Nanobody variants against an XRE family transcriptional regulator

Target, an XRE family transcriptional regulator or one domain of it: MADAKIKYPEVGQRIRELREMRGFEQLDIANQLGYKSQSTISKWESGVNLPTGKKLILLAEMLDTSTDYILHGKISDTSTKEPTPTIDFKEMAAESMSYDGMPLNDEDIDLIASILETRMKNRDKE

Starting nanobody: QVQLQESGGGLVQAGGSLRLSCAASGSISSLRIFGWYRQAPGKEREQVAGIASGGYTRYADSVKGRFTISRDNDTVYLQMNSLKPEDTAVYYCAAASSGDRGLSGPSAYWGQGTQVTVSS

Computed backbone of the complex, before any changes:
Amino acid sequence: MADAKIKYPEVGQRIRELREMRGFEQLDIANQLGYKSQSTISKWESGVNLPTGKKLILLAEMLDTSTDYILHGKISDTSTKEPTPTIDFKEMAAESMSYDGMPLNDEDIDLIASILETRMKNRDKE
Amino acid sequence: QVQLQESGGGLVQAGGSLRLSCAASGSISSLRIFGWYRQAPGKEREQVAGIASGGYTRYADSVKGRFTISRDNDTVYLQMNSLKPEDTAVYYCAAASSGDRGLSGPSAYWGQGTQVTVSS
């Protein structure tokens, strides 16, 4: 209850290893993505939070990887067109947009666009 | 406390192949990331390839499709195919266990380098 839930440990590990392979500090990523401190990056790398929306795209670009690898561990061949992330958006919404802030459900993904995903992320329902 | 030893360099004709090996010894259980770098005379050292603990690999654009990095426990390989004279350089193996900057940080380990010379 008092401890933060680690929901995305594999995502966090991939982000950390990609950053370290590129030789970046967490603060380098924070500065590039427009954050004032490394706190957000640290929460991504620990698996407490998930990068979403535009920040996920920027992170993948900075780390020279795909959003699909970050989120799912899929290693894509660049000589073959990767499927669009449309399916990945549904999976992201299940993780980041509220199913009501409770463990569930709740599906209004169809009515929630990426802008609403940003709002849900900021709601911080406790 | 970690030693990296490269081998497999040498002289090869353009279009040929070489396979570099990097044997890690010492306190290696914490090593998570490996990379191959190269430095040609008068140029800055550049990362050629990297491999993460989960098997993810990345390559410099100049070698993509020709070089393959792989890892077998404590040995990291760089298979270099279709070699060109511009691949001539000293090749270095690097490894990191942990740190703020990983392979670019002060706690990264480096080998002594192995010369690769590609003649036209």

The site is mostly helical, taking in target Q13, R16, E17, L18, E20, M21, R22 and Y69, with target E25, D64, T65 and I75 in loops. It mixes hydrophobic side chains with charged ones, most of them acidic.

All structures and binding outcomes here are computed, and none has been measured. Numbering is sequential along each chain and follows no antibody scheme. Target residues are labelled as such, and all others belong to the binder. Each variant is made from, and compared with, the template, meaning the best design so far.

Variant 1 carries G54S and R58Y in CDR2. G54 grazes target E17, while R58 lies against target M21 and R22 and forms a salt bridge with target D64. With these mutations, the binder ends up with better predicted binding. S54 hydrogen-bonds to target E17, although R32 loses its salt bridge there. Y58 rests on target M21, R22 and D64 and hydrogen-bonds to that arginine. Removing a positive charge beside target R22 plausibly helps, but either mutation could account for the gain. Both enter the template.

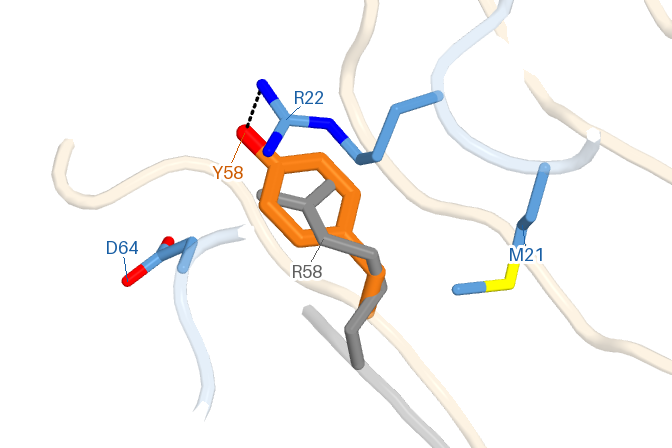
R58Y beside target M21, R22 and D64, with the old side chain in gray, the new one in orange and target residues in blue. Each close-up shows one of several predicted models, with close polar atoms joined by dashes; some don't hold up in repeat predictions, and the text doesn't count them.

Variant 2 combines I33L in CDR1 with A52L in CDR2. I33 contacts target E20 and M21, and A52 contacts target E17. The pair seems to help modelled binding. L33 keeps the same partners, while L52 reaches target L18 and M21 as well as E17. The R32 salt bridge returns, and hydrogen bonds from S54, Y58 and the L103 backbone drop out. Leucine may cover hydrophobic surface that alanine cannot reach, though its effect is not isolated. Both mutations are kept.

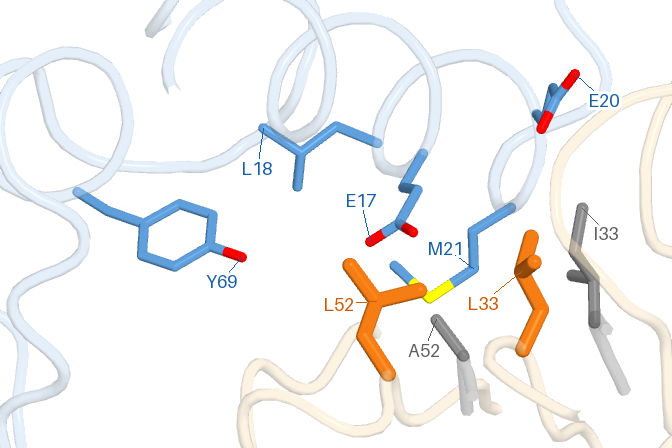
A52L and I33L with target E17, L18, E20, M21 and Y69.

Variant 3 is G102D, at a CDR3 glycine that brushes target E20. Relative to the template, it greatly weakens the predicted association. No reliable bound arrangement emerges, so there are no new contacts to read. Aspartate may be repelled by the target glutamate, or the loop may need glycine's flexibility. The template stays.

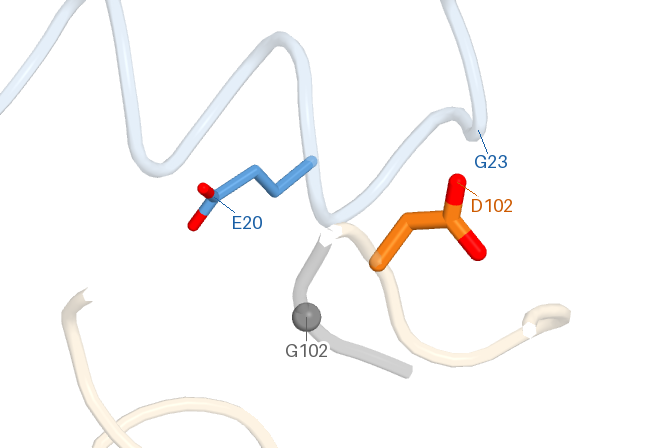
G102D with target E20 and G23.

Variant 4 pairs the reversion Y58R with S98P in CDR3. Y58 lies on target M21 and R22, while S98 hydrogen-bonds to target R16 and E20 and touches target E17. Following these mutations, the modelled complex shows impaired binding. R58 regains the salt bridge to target D64 but again puts a like charge near target R22. P98, lacking a hydroxyl, only skims the serine's partners. Either change could be costly, and neither is kept.

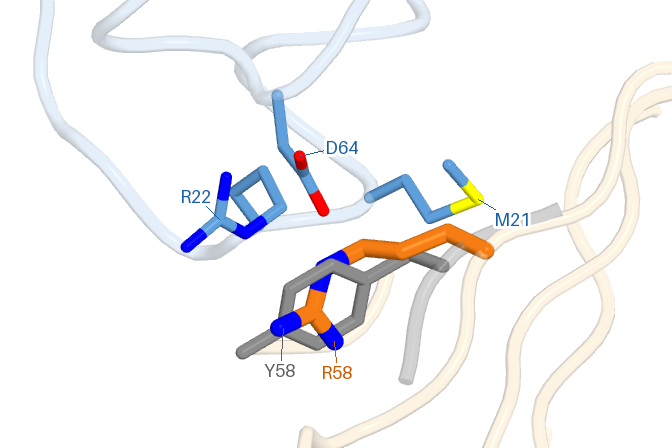
Y58R with target M21, R22 and D64.

Variant 5 is L103K in CDR3, where the leucine makes only glancing contact with target E20. By prediction, it is likely a setback. K103 finds no stable partner, even on this acidic surface. Elsewhere, the G99 backbone gains a hydrogen bond to target R16, and R101 meets target S46. These contacts do not explain the loss. L103 stays.

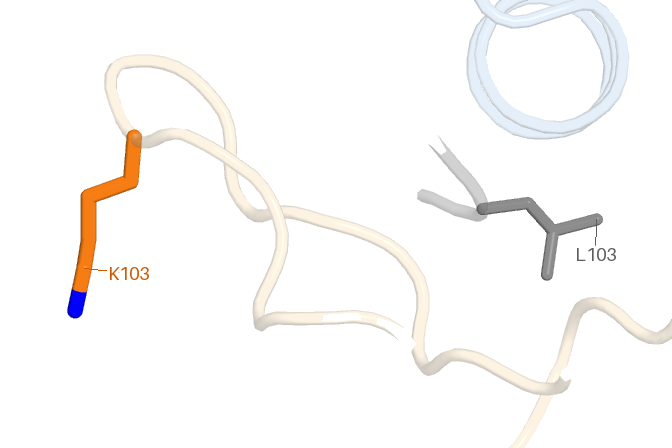
L103K, with the old binder laid onto the new pose and no target residue near enough to draw.

Variant 6 introduces L52W and Y58W. L52 sits against target E17, L18 and M21, and Y58 against target M21 and R22. In the model, this variant may well bind far less tightly than the template. It has no dependable placement on the target. Two tryptophans around target M21 may be too bulky, although one alone could be responsible. Both are dropped.

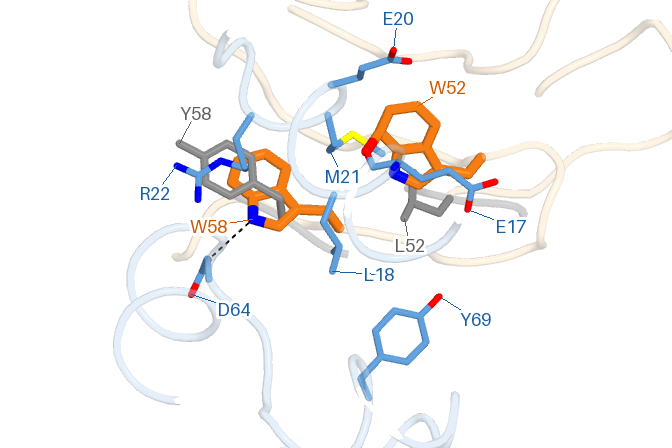
L52W and Y58W with target E17, L18, E20, M21, R22, D64 and Y69.

Variant 7 carries R32Y in CDR1 and S104F in CDR3. R32 lies along target E17 and forms a salt bridge with it, and S104 just reaches target G23. With this pair, the binder ends up with worse predicted binding. Y32 still touches target E17 and hydrogen-bonds to target E20, and F104 settles on target G23. However, S98 and G99 lose their hydrogen bonds to target E20, and Y56 loses its packing against target T65. The new contacts probably fail to repay these losses and the missing salt bridge. The template is unchanged.

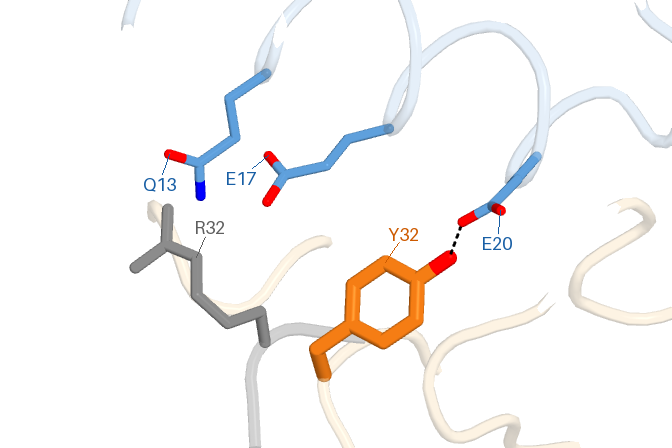
R32Y with target Q13, E17 and E20.

Variant 8 combines L52M and L103N. L52 contacts target E17, L18 and M21, while L103 grazes target E20. The combination seems to hurt computed binding badly. The bound geometry is too uncertain to give contacts. Methionine is more flexible than leucine and asparagine more polar, so poorer hydrophobic packing is possible at either position. Neither is carried forward.

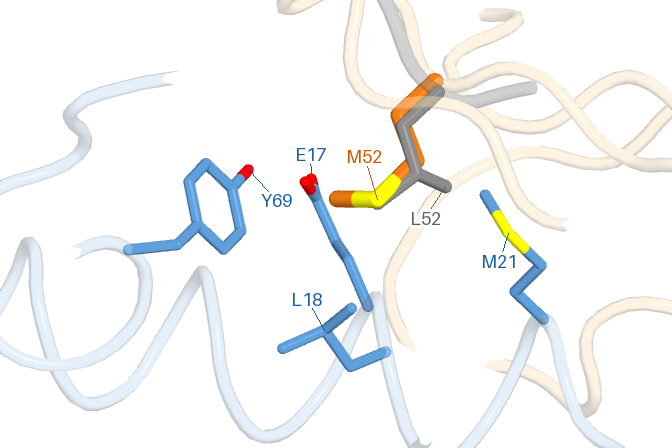
L52M with target E17, L18, M21 and Y69.

Variant 9 is G99Y, at a CDR3 glycine whose backbone hydrogen-bonds to target E20. Relative to the template, it sharply weakens the predicted association, and no trustworthy complex results. A large ring may keep this backbone from approaching the target or distort the loop. G99 stays.

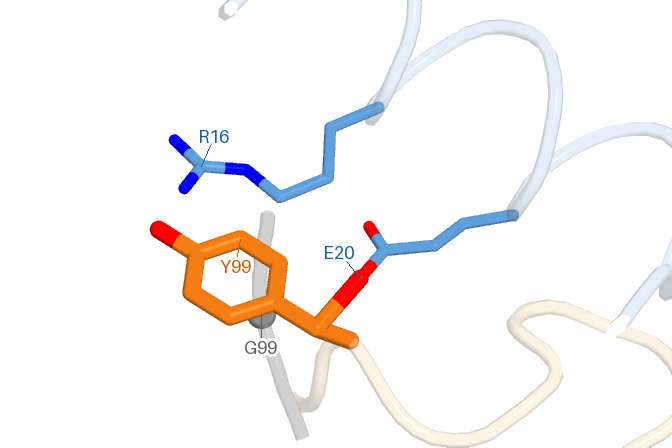
G99Y with target R16 and E20.

Variant 10 is Y56F in CDR2. Y56 nestles among target L18, M21, T65 and Y69 and hydrogen-bonds to the backbone of target D64. Following this mutation, the modelled complex shows greatly improved binding. F56 keeps the same packing partners without the hydrogen bond. Since only the hydroxyl is removed, a reasonable inference is that burying it in this largely hydrophobic patch costs more, in lost hydration or strained fit, than its bond returns. F56 enters the template.

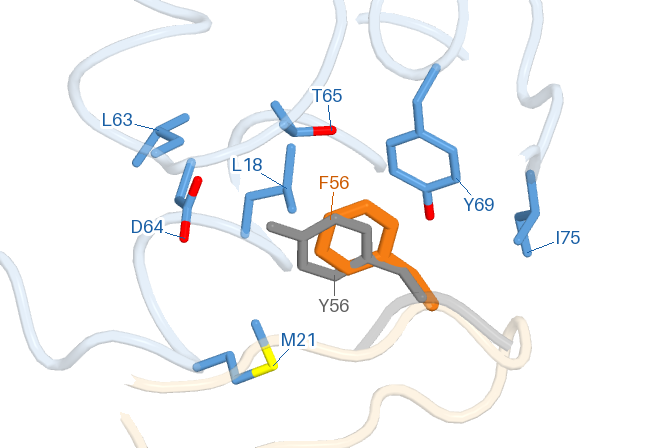
Y56F with target L18, M21, L63, D64, T65, Y69 and I75.

Variant 11 pairs F56Y with Y59N in CDR2. F56 contacts target L18, M21, T65 and Y69, and Y59 brushes target D64. By prediction, the pair is likely a major setback. Y56 hydrogen-bonds to target T65 and the target D64 backbone, and its packing shifts from target M21 to I75. N59 remains marginal. The restored hydroxyl probably contributes to the loss despite its bonds, and Y59N may add to it. Both are dropped.

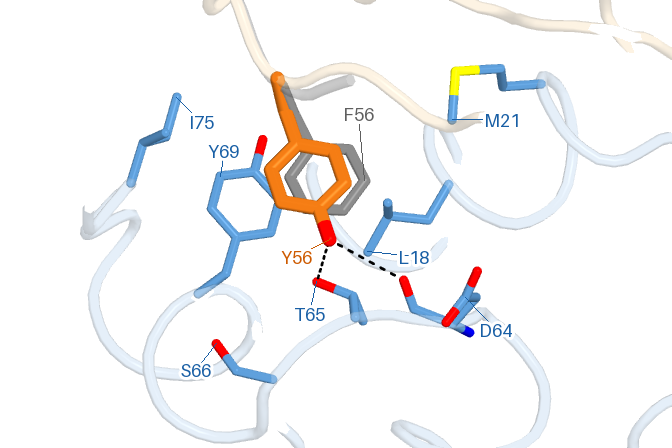
F56Y with target L18, M21, D64, T65, S66, Y69 and I75.

Variant 12 introduces L52R and F56D. Both original residues touch target L18 and M21, with L52 also on target E17 and F56 on target T65 and Y69. In the model, this variant may well bind far less tightly than the template. Its position on the target is unresolved. Charged side chains are costly to strip of water and probably suit this hydrophobic patch poorly. The template stands.

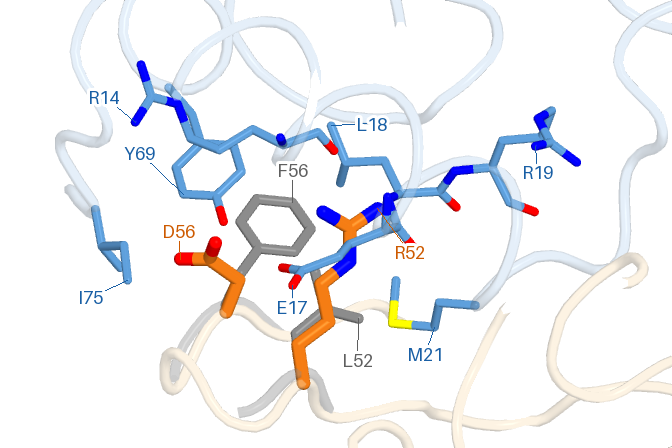
L52R and F56D, laid onto the earlier design's pose, with target R14, E17, L18, R19, M21, Y69 and I75.

Variant 13 carries S54P and F56Y. In the current template, S54 hydrogen-bonds to target Y69, and F56 lies among target L18, M21, T65 and Y69. With these two, the binder ends up with much worse predicted binding. P54 holds no lasting contact. Y56 packs against target L18, M21, D64 and T65 and again bonds to the target D64 backbone. Neither position now engages target Y69, which may compound the cost of the hydroxyl. Neither mutation is kept.

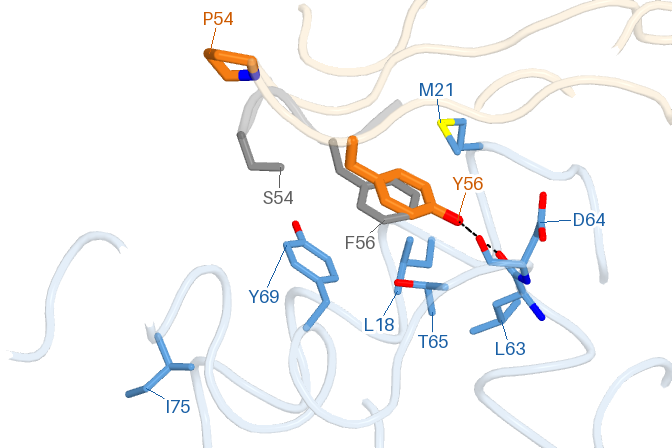
F56Y and S54P with target L18, M21, L63, D64, T65, Y69 and I75.

Variant 14 combines D100T and L103F in CDR3. D100 has no consistent partner, while L103 in this template touches target M21 and shares a backbone-to-backbone hydrogen bond with target E20. The pair seems to help modelled binding. F103 rests on target M21 without that bond, but the backbones of T100 and R101 now bond to target E20. S98 gains packing and a hydrogen bond with target E17. Removing a negative charge may let the loop settle against these glutamates, and the ring may cover the methionine better, but the contributions cannot be separated. Both enter the template.

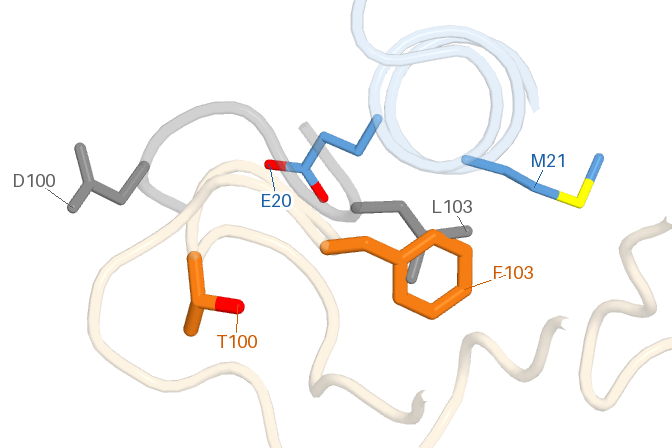
L103F and D100T with target E20 and M21.

Variant 15 introduces L52H and G55V in CDR2. L52 contacts target E17, L18 and M21, and G55 skims target I75. Relative to the template, the pair greatly weakens the predicted association, leaving no credible bound structure to inspect. Histidine may be too polar for the leucine's place, or valine may strain a turn that relies on glycine. Both are dropped.

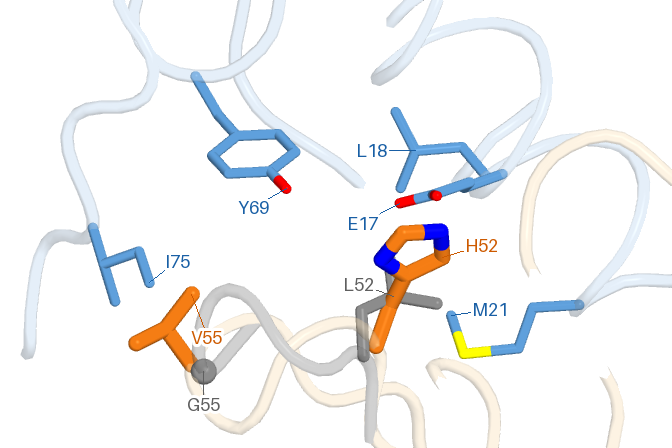
L52H and G55V, laid onto the earlier design's pose, with target E17, L18, M21, Y69 and I75.

Variant 16 is F56Y, where the phenylalanine still touches target L18, M21, T65 and Y69. Taken alone, this mutation may well give looser predicted binding than the template. Y56 regains the bond to the target D64 backbone and trades target M21 for I75. Tyrosine also fares worse in designs where it keeps the methionine contact, so the hydroxyl itself is the more consistent explanation. F56 stays.

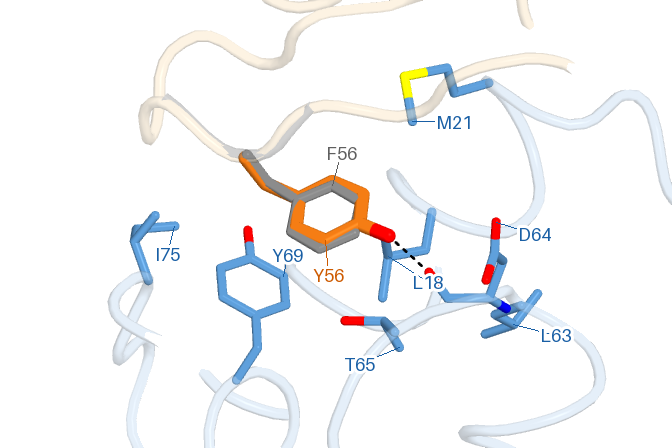
F56Y with target L18, M21, L63, D64, T65, Y69 and I75.

The best design overall is variant 14, which is predicted to bind far better than the starting nanobody. It carries I33L, A52L, G54S, Y56F, R58Y, D100T and L103F.

Final sequence: QVQLQESGGGLVQAGGSLRLSCAASGSISSLRLFGWYRQAPGKEREQVAGILSSGFTYYADSVKGRFTISRDNDTVYLQMNSLKPEDTAVYYCAAASSGTRGFSGPSAYWGQGTQVTVSS

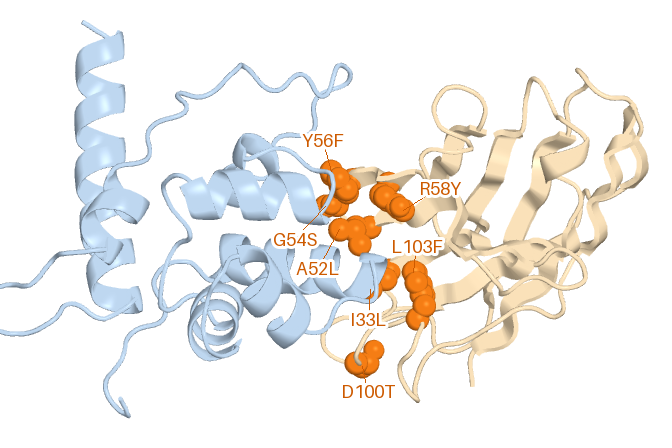
The whole final complex, with the target in pale blue, the binder in pale orange and side chains that differ from the start as orange spheres.

The predictions favor a binder that covers target L18 and M21 with well-fitted hydrophobic side chains. L52 and F56 touch both, and L33, Y58 and F103 gather around the methionine. The clearest preference is for phenylalanine over tyrosine at position 56, even at the price of a hydrogen bond. Leucine at 52 and tyrosine at 58 are also favored, though that evidence comes only from paired mutations.

Around this core, the favored design meets the target's charges with polar groups. R32 pairs with target E17, R101 with target E25, and framework K64 with target D64. S98 hydrogen-bonds to target R16 and E17, S54 to target Y69, and framework Q47 to the target M21 backbone, while the backbone of residues 99 to 101 holds target E20.

The predictions argue for keeping the glycines at 99 and 102, and against acidic residues in this part of CDR3 or lysine at 103. Less directly, they argue against charge or extra bulk in the CDR2 core, proline in place of the hydrogen-bonding serines, and giving up the arginine at 32.